# Substitutions in a nanobody against a bacterial DUF3781 domain-containing protein

The target is a DUF3781 domain-containing protein from bacteria: MEHLLKAIIMERLCYTQLVYDRINRKLGLHLSPQEIESFVSDIIKCTDEAHILKKGKNYYISNGTVHIRITINSATYRVITVDKI

The starting nanobody, numbered sequentially along its chain: QVQLVETGGGSVQAGDSLTLSCAASERLSNVLMLGWYRQVPGKEREPVAALLGKPGFTNYADSVEGRFTISRDNAKNTMYLRMSSLKPEDTAVYYCAAHLNWYSSPATLYWGQGTQVTVSS

Structure prediction before any mutation:
Amino acid sequence: MEHLLKAIIMERLCYTQLVYDRINRKLGLHLSPQEIESFVSDIIKCTDEAHILKKGKNYYISNGTVHIRITINSATYRVITVDKI
Amino acid sequence: QVQLVETGGGSVQAGDSLTLSCAASERLSNVLMLGWYRQVPGKEREPVAALLGKPGFTNYADSVEGRFTISRDNAKNTMYLRMSSLKPEDTAVYYCAAHLNWYSSPATLYWGQGTQVTVSS
């Protein structure tokens, strides 16, 4: 797998205000927007590119160490949600 | 370059506590994630506990949540896994790992050599 996909994702990640509230709610956290962005970014950096899967309109980034999947729109790179896995 | 060394493993009885230590050969800077993993012979290495460098977020495998605690002492350049209420199914070789963010490349994962934990019923 190429390193380019993670680099593109990391460069283009973006967030809506609603996604910060969603992430806090889904994970039971109380992080600021800045802390959430660092949290998401660090998980992606620690995830092997082999665990980044494009299905339909989304990238699904699954990190088995922290048991979290991050869902990102593949056209806009907008973070959609996170899920415990 | 970076070496991680686990200590503190051993044989204990079910219900006992044990603390594992993971000492790094040098100060760890640019830490993205620290973790503990375990492996039972014939099975794949599995994550047990993780600590993200910021904001100190921790997460645990369901099977150990409430019983194990990951922590870090930057002054001693050491991370720990405090294990309580140990069960026979916790028997495994335990490995520590560090994900470091090198300036110009993706995160690099470093592993320790492992320490055996054996829990008798």

Every structure and binding effect described here is a computational prediction, and none comes from experiment.

1. What does L32W/K54R do to the starting nanobody? Predicted binding is weaker. Leu32 in CDR1 originally rests against the target's Asp42, Lys45 and Cys46, while Lys54 in CDR2 just grazes that aspartate. The variant cannot be placed reliably on the target. Tryptophan may be too bulky here, but the two substitutions are not separated. The starting design remains the template, the best design so far and the basis of the next variant.

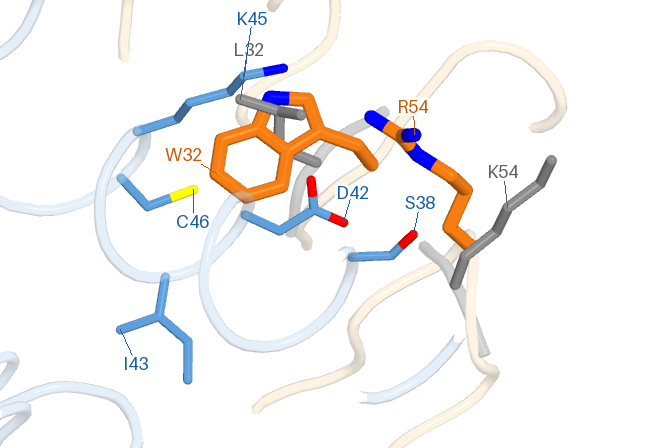
L32W/K54R laid onto the earlier pose, with old side chains in gray, new ones in orange, and target Ser38, Asp42, Lys45 and Cys46 in blue. The close-ups each come from a single predicted structure, whose polar contacts are dashed; the description keeps to bonds found in a majority of the models.

2. How does S105Y/P106N in CDR3 fare? It ranks far better and becomes the template. Neither Ser105 nor Pro106 has a steady partner. Tyr105 now lies against target His3, Ala7 and Met10, and Asn106 hydrogen bonds to target Lys6. Further hydrogen bonds link binder Asn59 to target His67, binder His99 to the backbone of target Cys46, and the backbones of binder Ala107 and target Lys45. Covering a nonpolar helical patch while adding a polar anchor plausibly settles the whole loop.

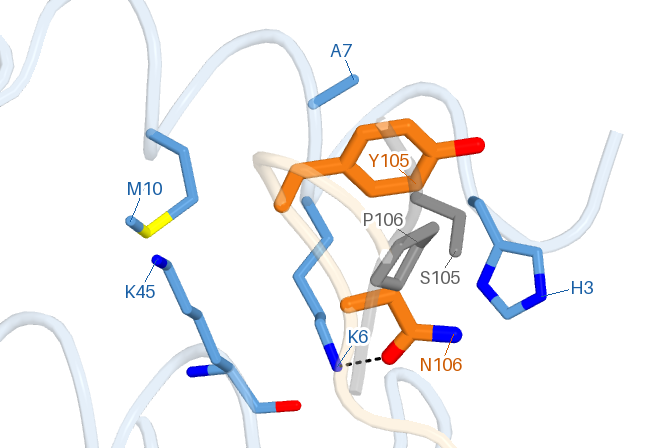
S105Y/P106N near target His3, Lys6, Ala7 and Met10, with the old binder laid onto the new pose.

3. What follows from L32F/N59L/S104N/N106P? The variant is far less likely to bind, by the model, and is dropped. It finds no dependable pose. In the template, Asn59 and Asn106 hydrogen bond to target His67 and Lys6, which leucine and proline side chains cannot do. Phenylalanine also adds bulk beside target Lys45 and Cys46, whereas binder Ser104 has little contact to lose. Several of these changes could contribute.

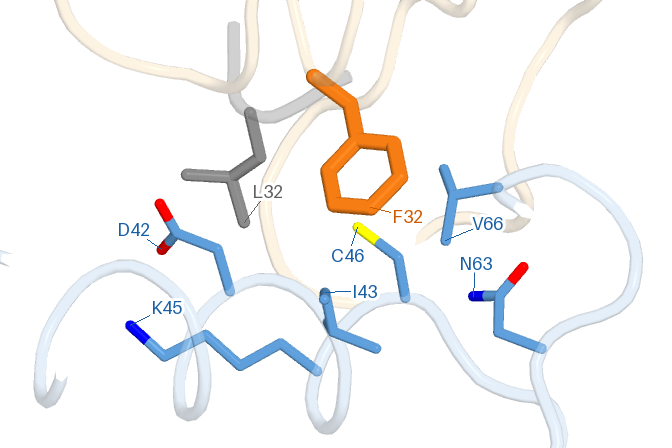
L32F beside target Asp42, Ile43, Lys45 and Cys46.

4. What happens with F57Y alone, in CDR2? Predicted binding is stronger, and the substitution is carried forward. Phe57 touches target Phe39 and Ile68. Tyr57 keeps both and also reaches target Leu29. Tyrosine preserves the aromatic ring that suits this hydrophobic patch. No new hydrogen bond appears for its hydroxyl, so fuller coverage of the patch is the likelier explanation.

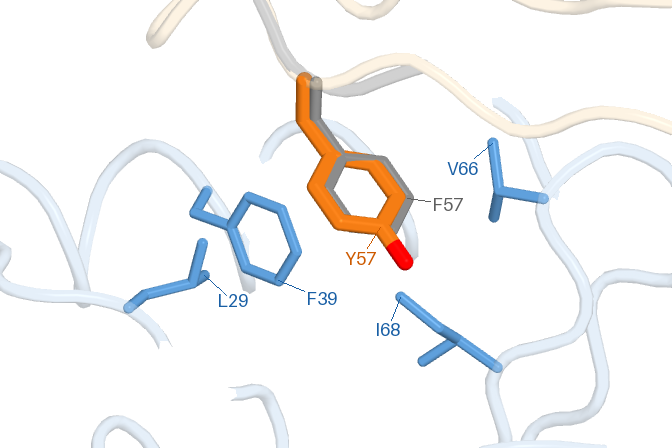
F57Y among target Leu29, Phe39, Val66 and Ile68.

5. How does L32V/Y57F/H99E/N101L compare? It is far inferior by the score, so the template stands. There is no trustworthy pose to inspect. Y57F undoes the previous gain, L32V shortens a side chain lying against target Lys45 and Cys46, and H99E puts an acid where histidine meets that cysteine. N101L replaces a polar CDR3 residue that skims target Lys45. Their shares in the loss cannot be separated.

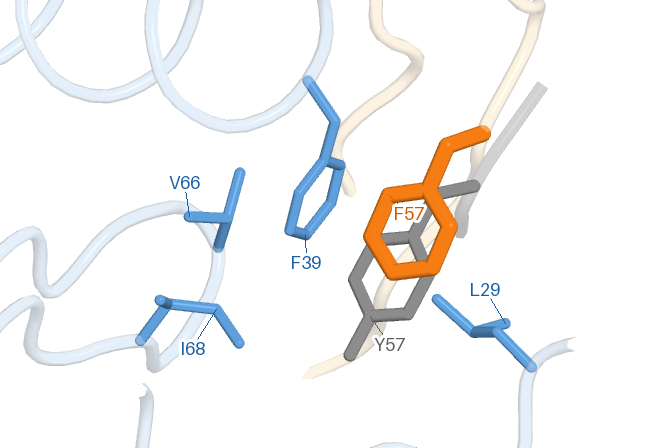
Y57F with target Leu29, Phe39, Val66 and Ile68.

6. What is the effect of M33I/A50H/N59Q/N106E, spread over all three CDRs? The set is predicted to destabilize the complex greatly and is not kept. His50 gains a hydrogen bond to the backbone of target Thr65, and Glu106 turns the hydrogen bond with target Lys6 into a salt bridge. However, Ile33 loses methionine's contact with target Thr65, and Gln59 lacks asparagine's hydrogen bond to target His67. In the binder's framework, Tyr37 loses its hydrogen bond to the same threonine and Pro47 its contact. Poorer seating on this target loop may outweigh the new bonds.

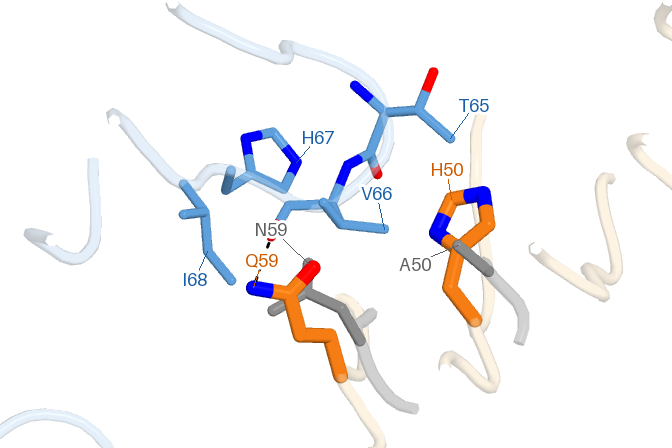
N59Q and A50H beside target Thr65, Val66, His67 and Ile68.

7. Where does L32V/S104D rank? It comes out about level, and the template is retained. The shorter Val32 still touches target Cys46 but exchanges target Lys45 for Asp42. Binder Asp104, like the serine before it, only brushes target Met10 and Lys45, and its charge yields no salt bridge. Binder Tyr105 and Ala107 lose contact with target Lys6 and Cys46, respectively, at no evident net cost.

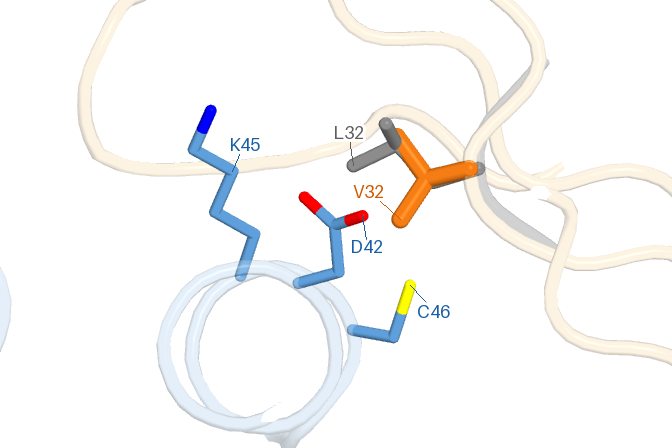
L32V next to target Asp42, Lys45 and Cys46.

8. What comes of P55M/Y105W? Predicted binding is essentially unchanged, and neither substitution is adopted. Pro55 in CDR2 sits against target Leu31 and Phe39, whereas Met55 finds no lasting partner. Trp105 covers target Lys6, Ala7 and Met10, as tyrosine does, but misses His3. Binder Leu52 picks up target Asp42. The larger side chains themselves reach nothing new, which may be why they bring no gain.

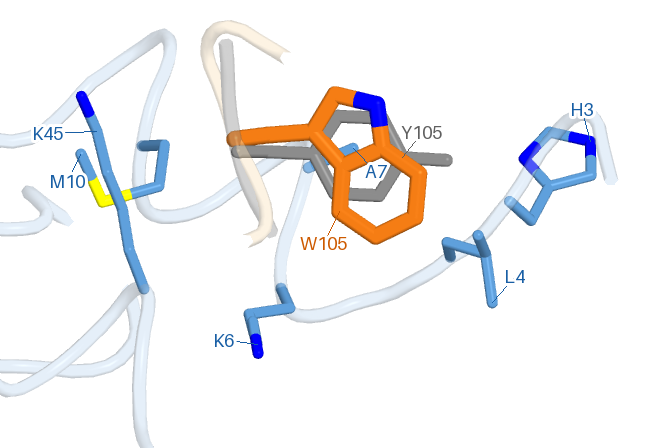
Y105W near target His3, Lys6, Ala7 and Met10.

9. How does the model respond to A107L in CDR3? The variant ranks far worse and is discarded. Ala107 nestles against target Lys45 and Cys46, with its backbone hydrogen bonded to that of the lysine. With leucine, no convincing arrangement of the complex emerges. A bond between backbones requires the chains to approach closely, so the larger side chain probably has no room.

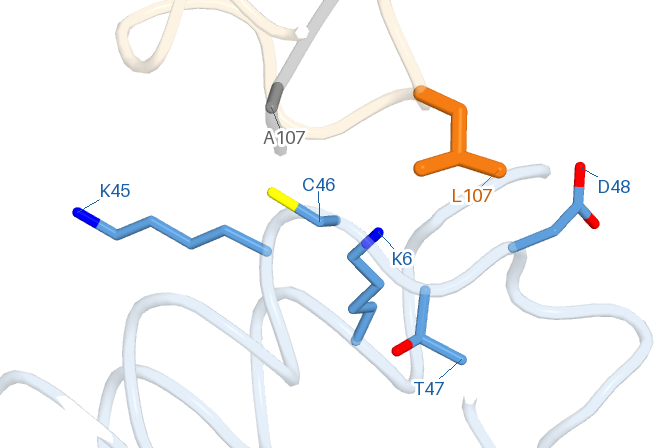
A107L laid onto the earlier pose, near target Lys6, Lys45, Cys46 and Thr47.

10. What does Y105M/N106E do? It weakens predicted binding, leaving the template in place. Met105 retains target Ala7 and Met10 but gives up tyrosine's contacts with target His3 and Lys6. Glu106 forms a salt bridge with that lysine where asparagine makes a hydrogen bond. Surface charges already interact well with water, so the bridge may add too little to offset the reduced packing, though neither substitution is tested alone.

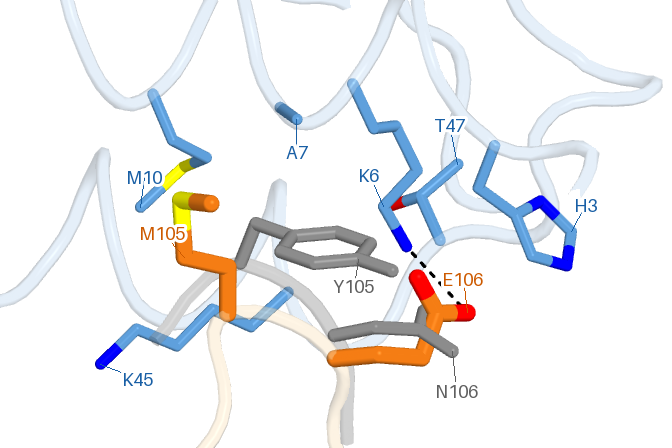
Y105M/N106E with target His3, Lys6, Ala7 and Met10.

11. How does L32V/P55T turn out? It is superior by the score and becomes the template. Val32 again meets target Asp42 and Cys46. Thr55 keeps proline's contact with target Phe39 and trades target Leu31 for Glu35, while binder Lys54 gains target Ser38. Binder Met33, Ala50 and Ala107 lose their respective contacts with target Val66, Thr65 and Cys46. Since L32V was part of a neutral pair earlier, a more flexible, polar residue at 55 is a plausible source of the gain, but this is not isolated.

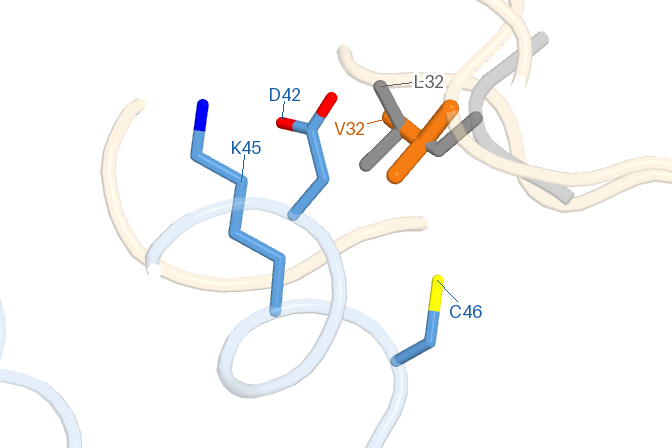
L32V alongside target Asp42, Lys45 and Cys46.

12. What happens with H99D alone, in CDR3? Predicted binding is much weaker, and the template keeps histidine. His99 leans on target Cys46, whereas Asp99 hardly reaches target Lys45 or Cys46. Binder Val32 shifts from that cysteine to the lysine, Asn106 moves its hydrogen bond from target Lys6 to His3, and binder Ala107 loses its backbone bond to target Lys45. In this setting, the short acid appears to disturb the alignment of CDR3.

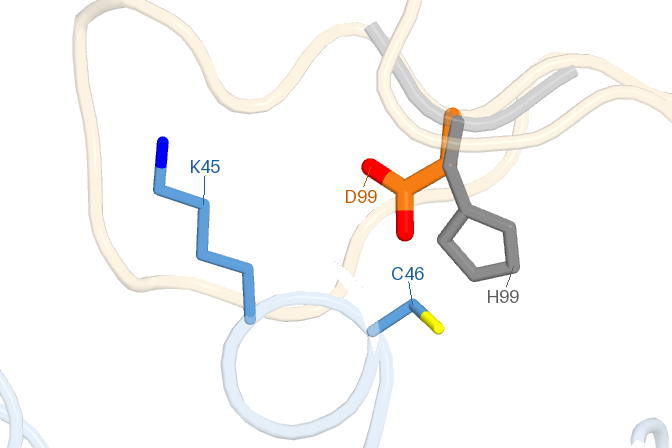
H99D beside target Lys45 and Cys46.

13. What is the result of K54R/H99D/Y105I/L109R? The variant is more likely to bind, by the model, and all four substitutions enter the template. Arg54 keeps lysine's contact with target Ser38 and adds a salt bridge to target Asp42, although it also nears the positive target Lys45. Ile105 covers target Ala7 and Met10 without tyrosine's reach to Lys6. Binder position 109 has no steady partner before or after. Asp99 now holds the contact with target Cys46, so its effect seems to depend on the surrounding sequence. The salt bridge may help, but no single substitution can take the credit.

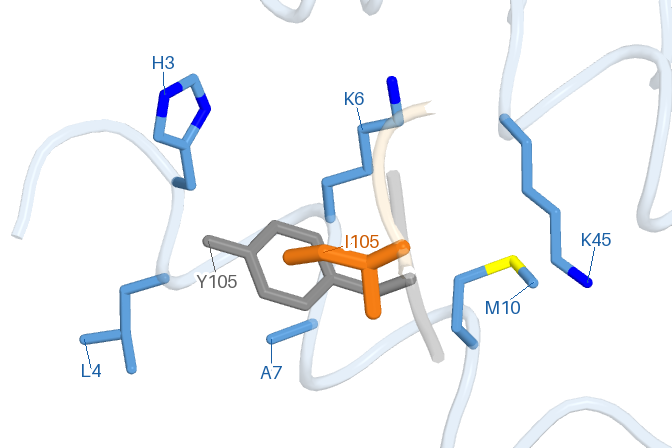
Y105I near target His3, Lys6, Ala7 and Met10.

14. How does L100K/N101L in CDR3 compare? It ranks worse and is set aside. Neither leucine nor lysine at position 100 engages the target steadily. Asn101 only skims target Lys45, and Leu101 presses against it, while binder Ala107 shifts its packing from that lysine to target Cys46. These small rearrangements do not clearly explain the decline.

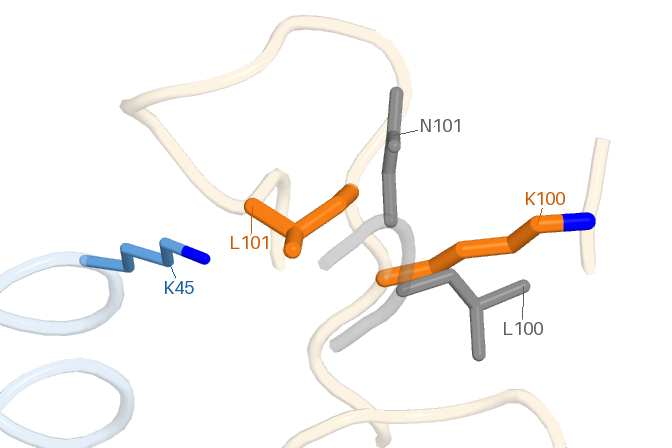
L100K/N101L with target Lys45.

15. And what does N101L do by itself? It is predicted to destabilize the complex, so Asn101 stays. Leu101 again rests on target Lys45, and binder Arg54 gains a hydrogen bond to target Ser41. Yet binder Thr55, Asn59 and Ile105 lose their packing against target Leu31, His67 and Met10, respectively. Asparagine may support a loop shape that serves the wider interface, and its loss could also account for the previous result.

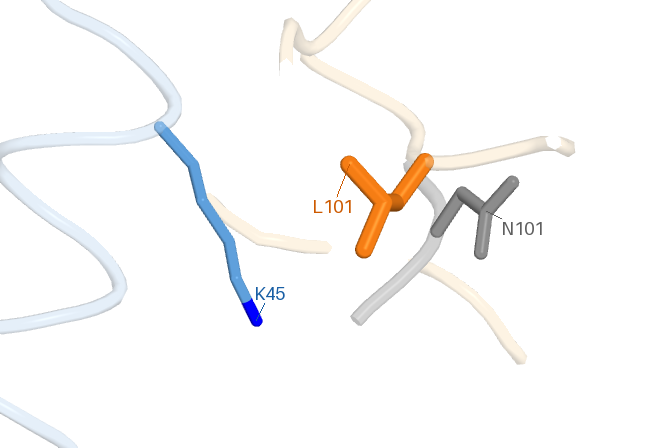
N101L beside target Lys45.

16. What does T108R in CDR3 bring? The variant is about equal by the score, and the template is unchanged. Neither threonine nor arginine makes a persistent contact with the target. Lying outside the contact surface probably lets this position accept extra length and charge with little consequence.

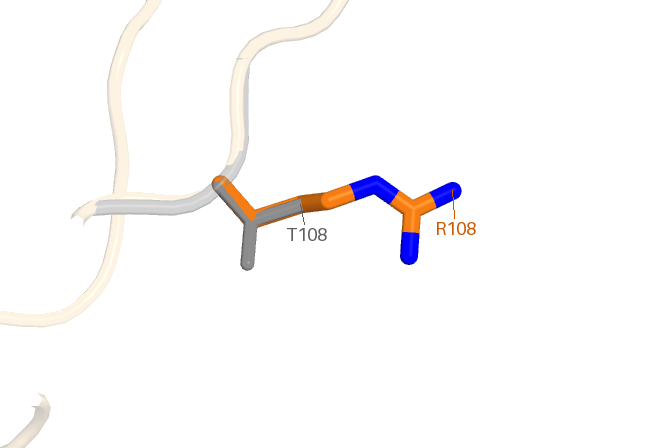
T108R, with no target residue close enough to be drawn.

17. How does A50V/R54T in CDR2 fare? Predicted binding is far weaker, and the variant is rejected. Ala50 lightly touches target Thr65 and Val66, and valine sits more firmly on the latter. Thr54 retains target Ser38 but replaces the salt bridge to target Asp42 with a hydrogen bond. Packing against target Lys45 passes from binder Ala107 to Val32. The lost charge pair, crowding at position 50, or both could be responsible.

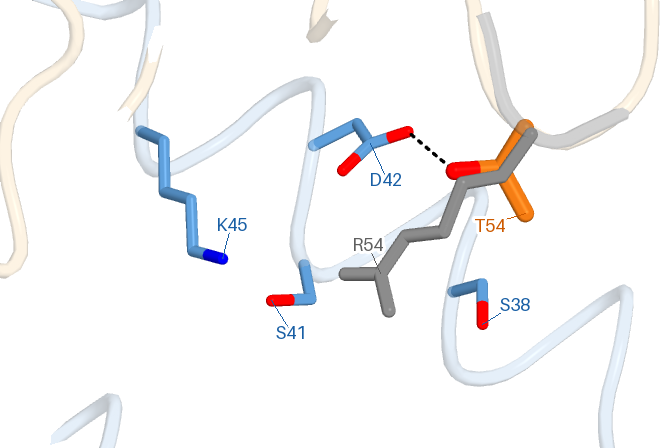
R54T among target Ser38, Ser41, Asp42 and Lys45.

The best design overall is variant 13, which ranks far better than the start and has a confidently predicted interface. It carries L32V/K54R/P55T/F57Y/H99D/S105I/P106N/L109R.

Its sequence is: QVQLVETGGGSVQAGDSLTLSCAASERLSNVVMLGWYRQVPGKEREPVAALLGRTGYTNYADSVEGRFTISRDNAKNTMYLRMSSLKPEDTAVYYCAADLNWYSINATRYWGQGTQVTVSS

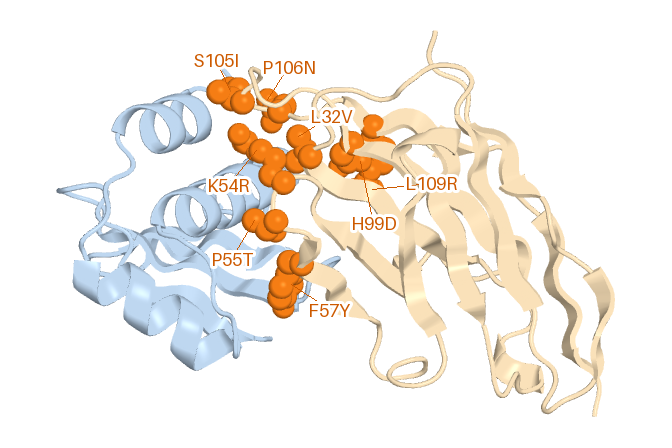
The whole final complex, with the target in pale blue, the binder in pale orange, and side chains that differ from the start as orange spheres.

What, then, does this target want from a binder? In CDR3, the predictions favor a hydrophobic or aromatic side chain at 105, such as isoleucine or tyrosine, over target Ala7 and Met10, together with Asn106 to hydrogen bond with target Lys6. They favor keeping Ala107 small, probably so that its backbone can join that of binder Trp102 in bonding to target Lys45.

In CDR2, they favor Tyr57 against target Leu29 and Phe39, the one gain traced to a single substitution. The preferred combinations also place Arg54 opposite target Asp42 and Thr55 beside target Glu35 and Phe39. They retain Leu52 on target Phe39 and Ile43, and Asn59 for hydrogen bonds to target Val66 and His67. In CDR1, the nonpolar Val32 and Met33 cover target Cys46, while framework Tyr37 and Pro47 meet target Thr65.

The predictions argue against leucine at binder positions 101 and 107, and against Asp99 without its accompanying substitutions. Aromatic residues at 32, larger residues at 50 and glutamate at 106 appear only in variants that rank worse, though always alongside other changes. Throughout, a new contact is best judged by what happens to the rest of the modelled interface.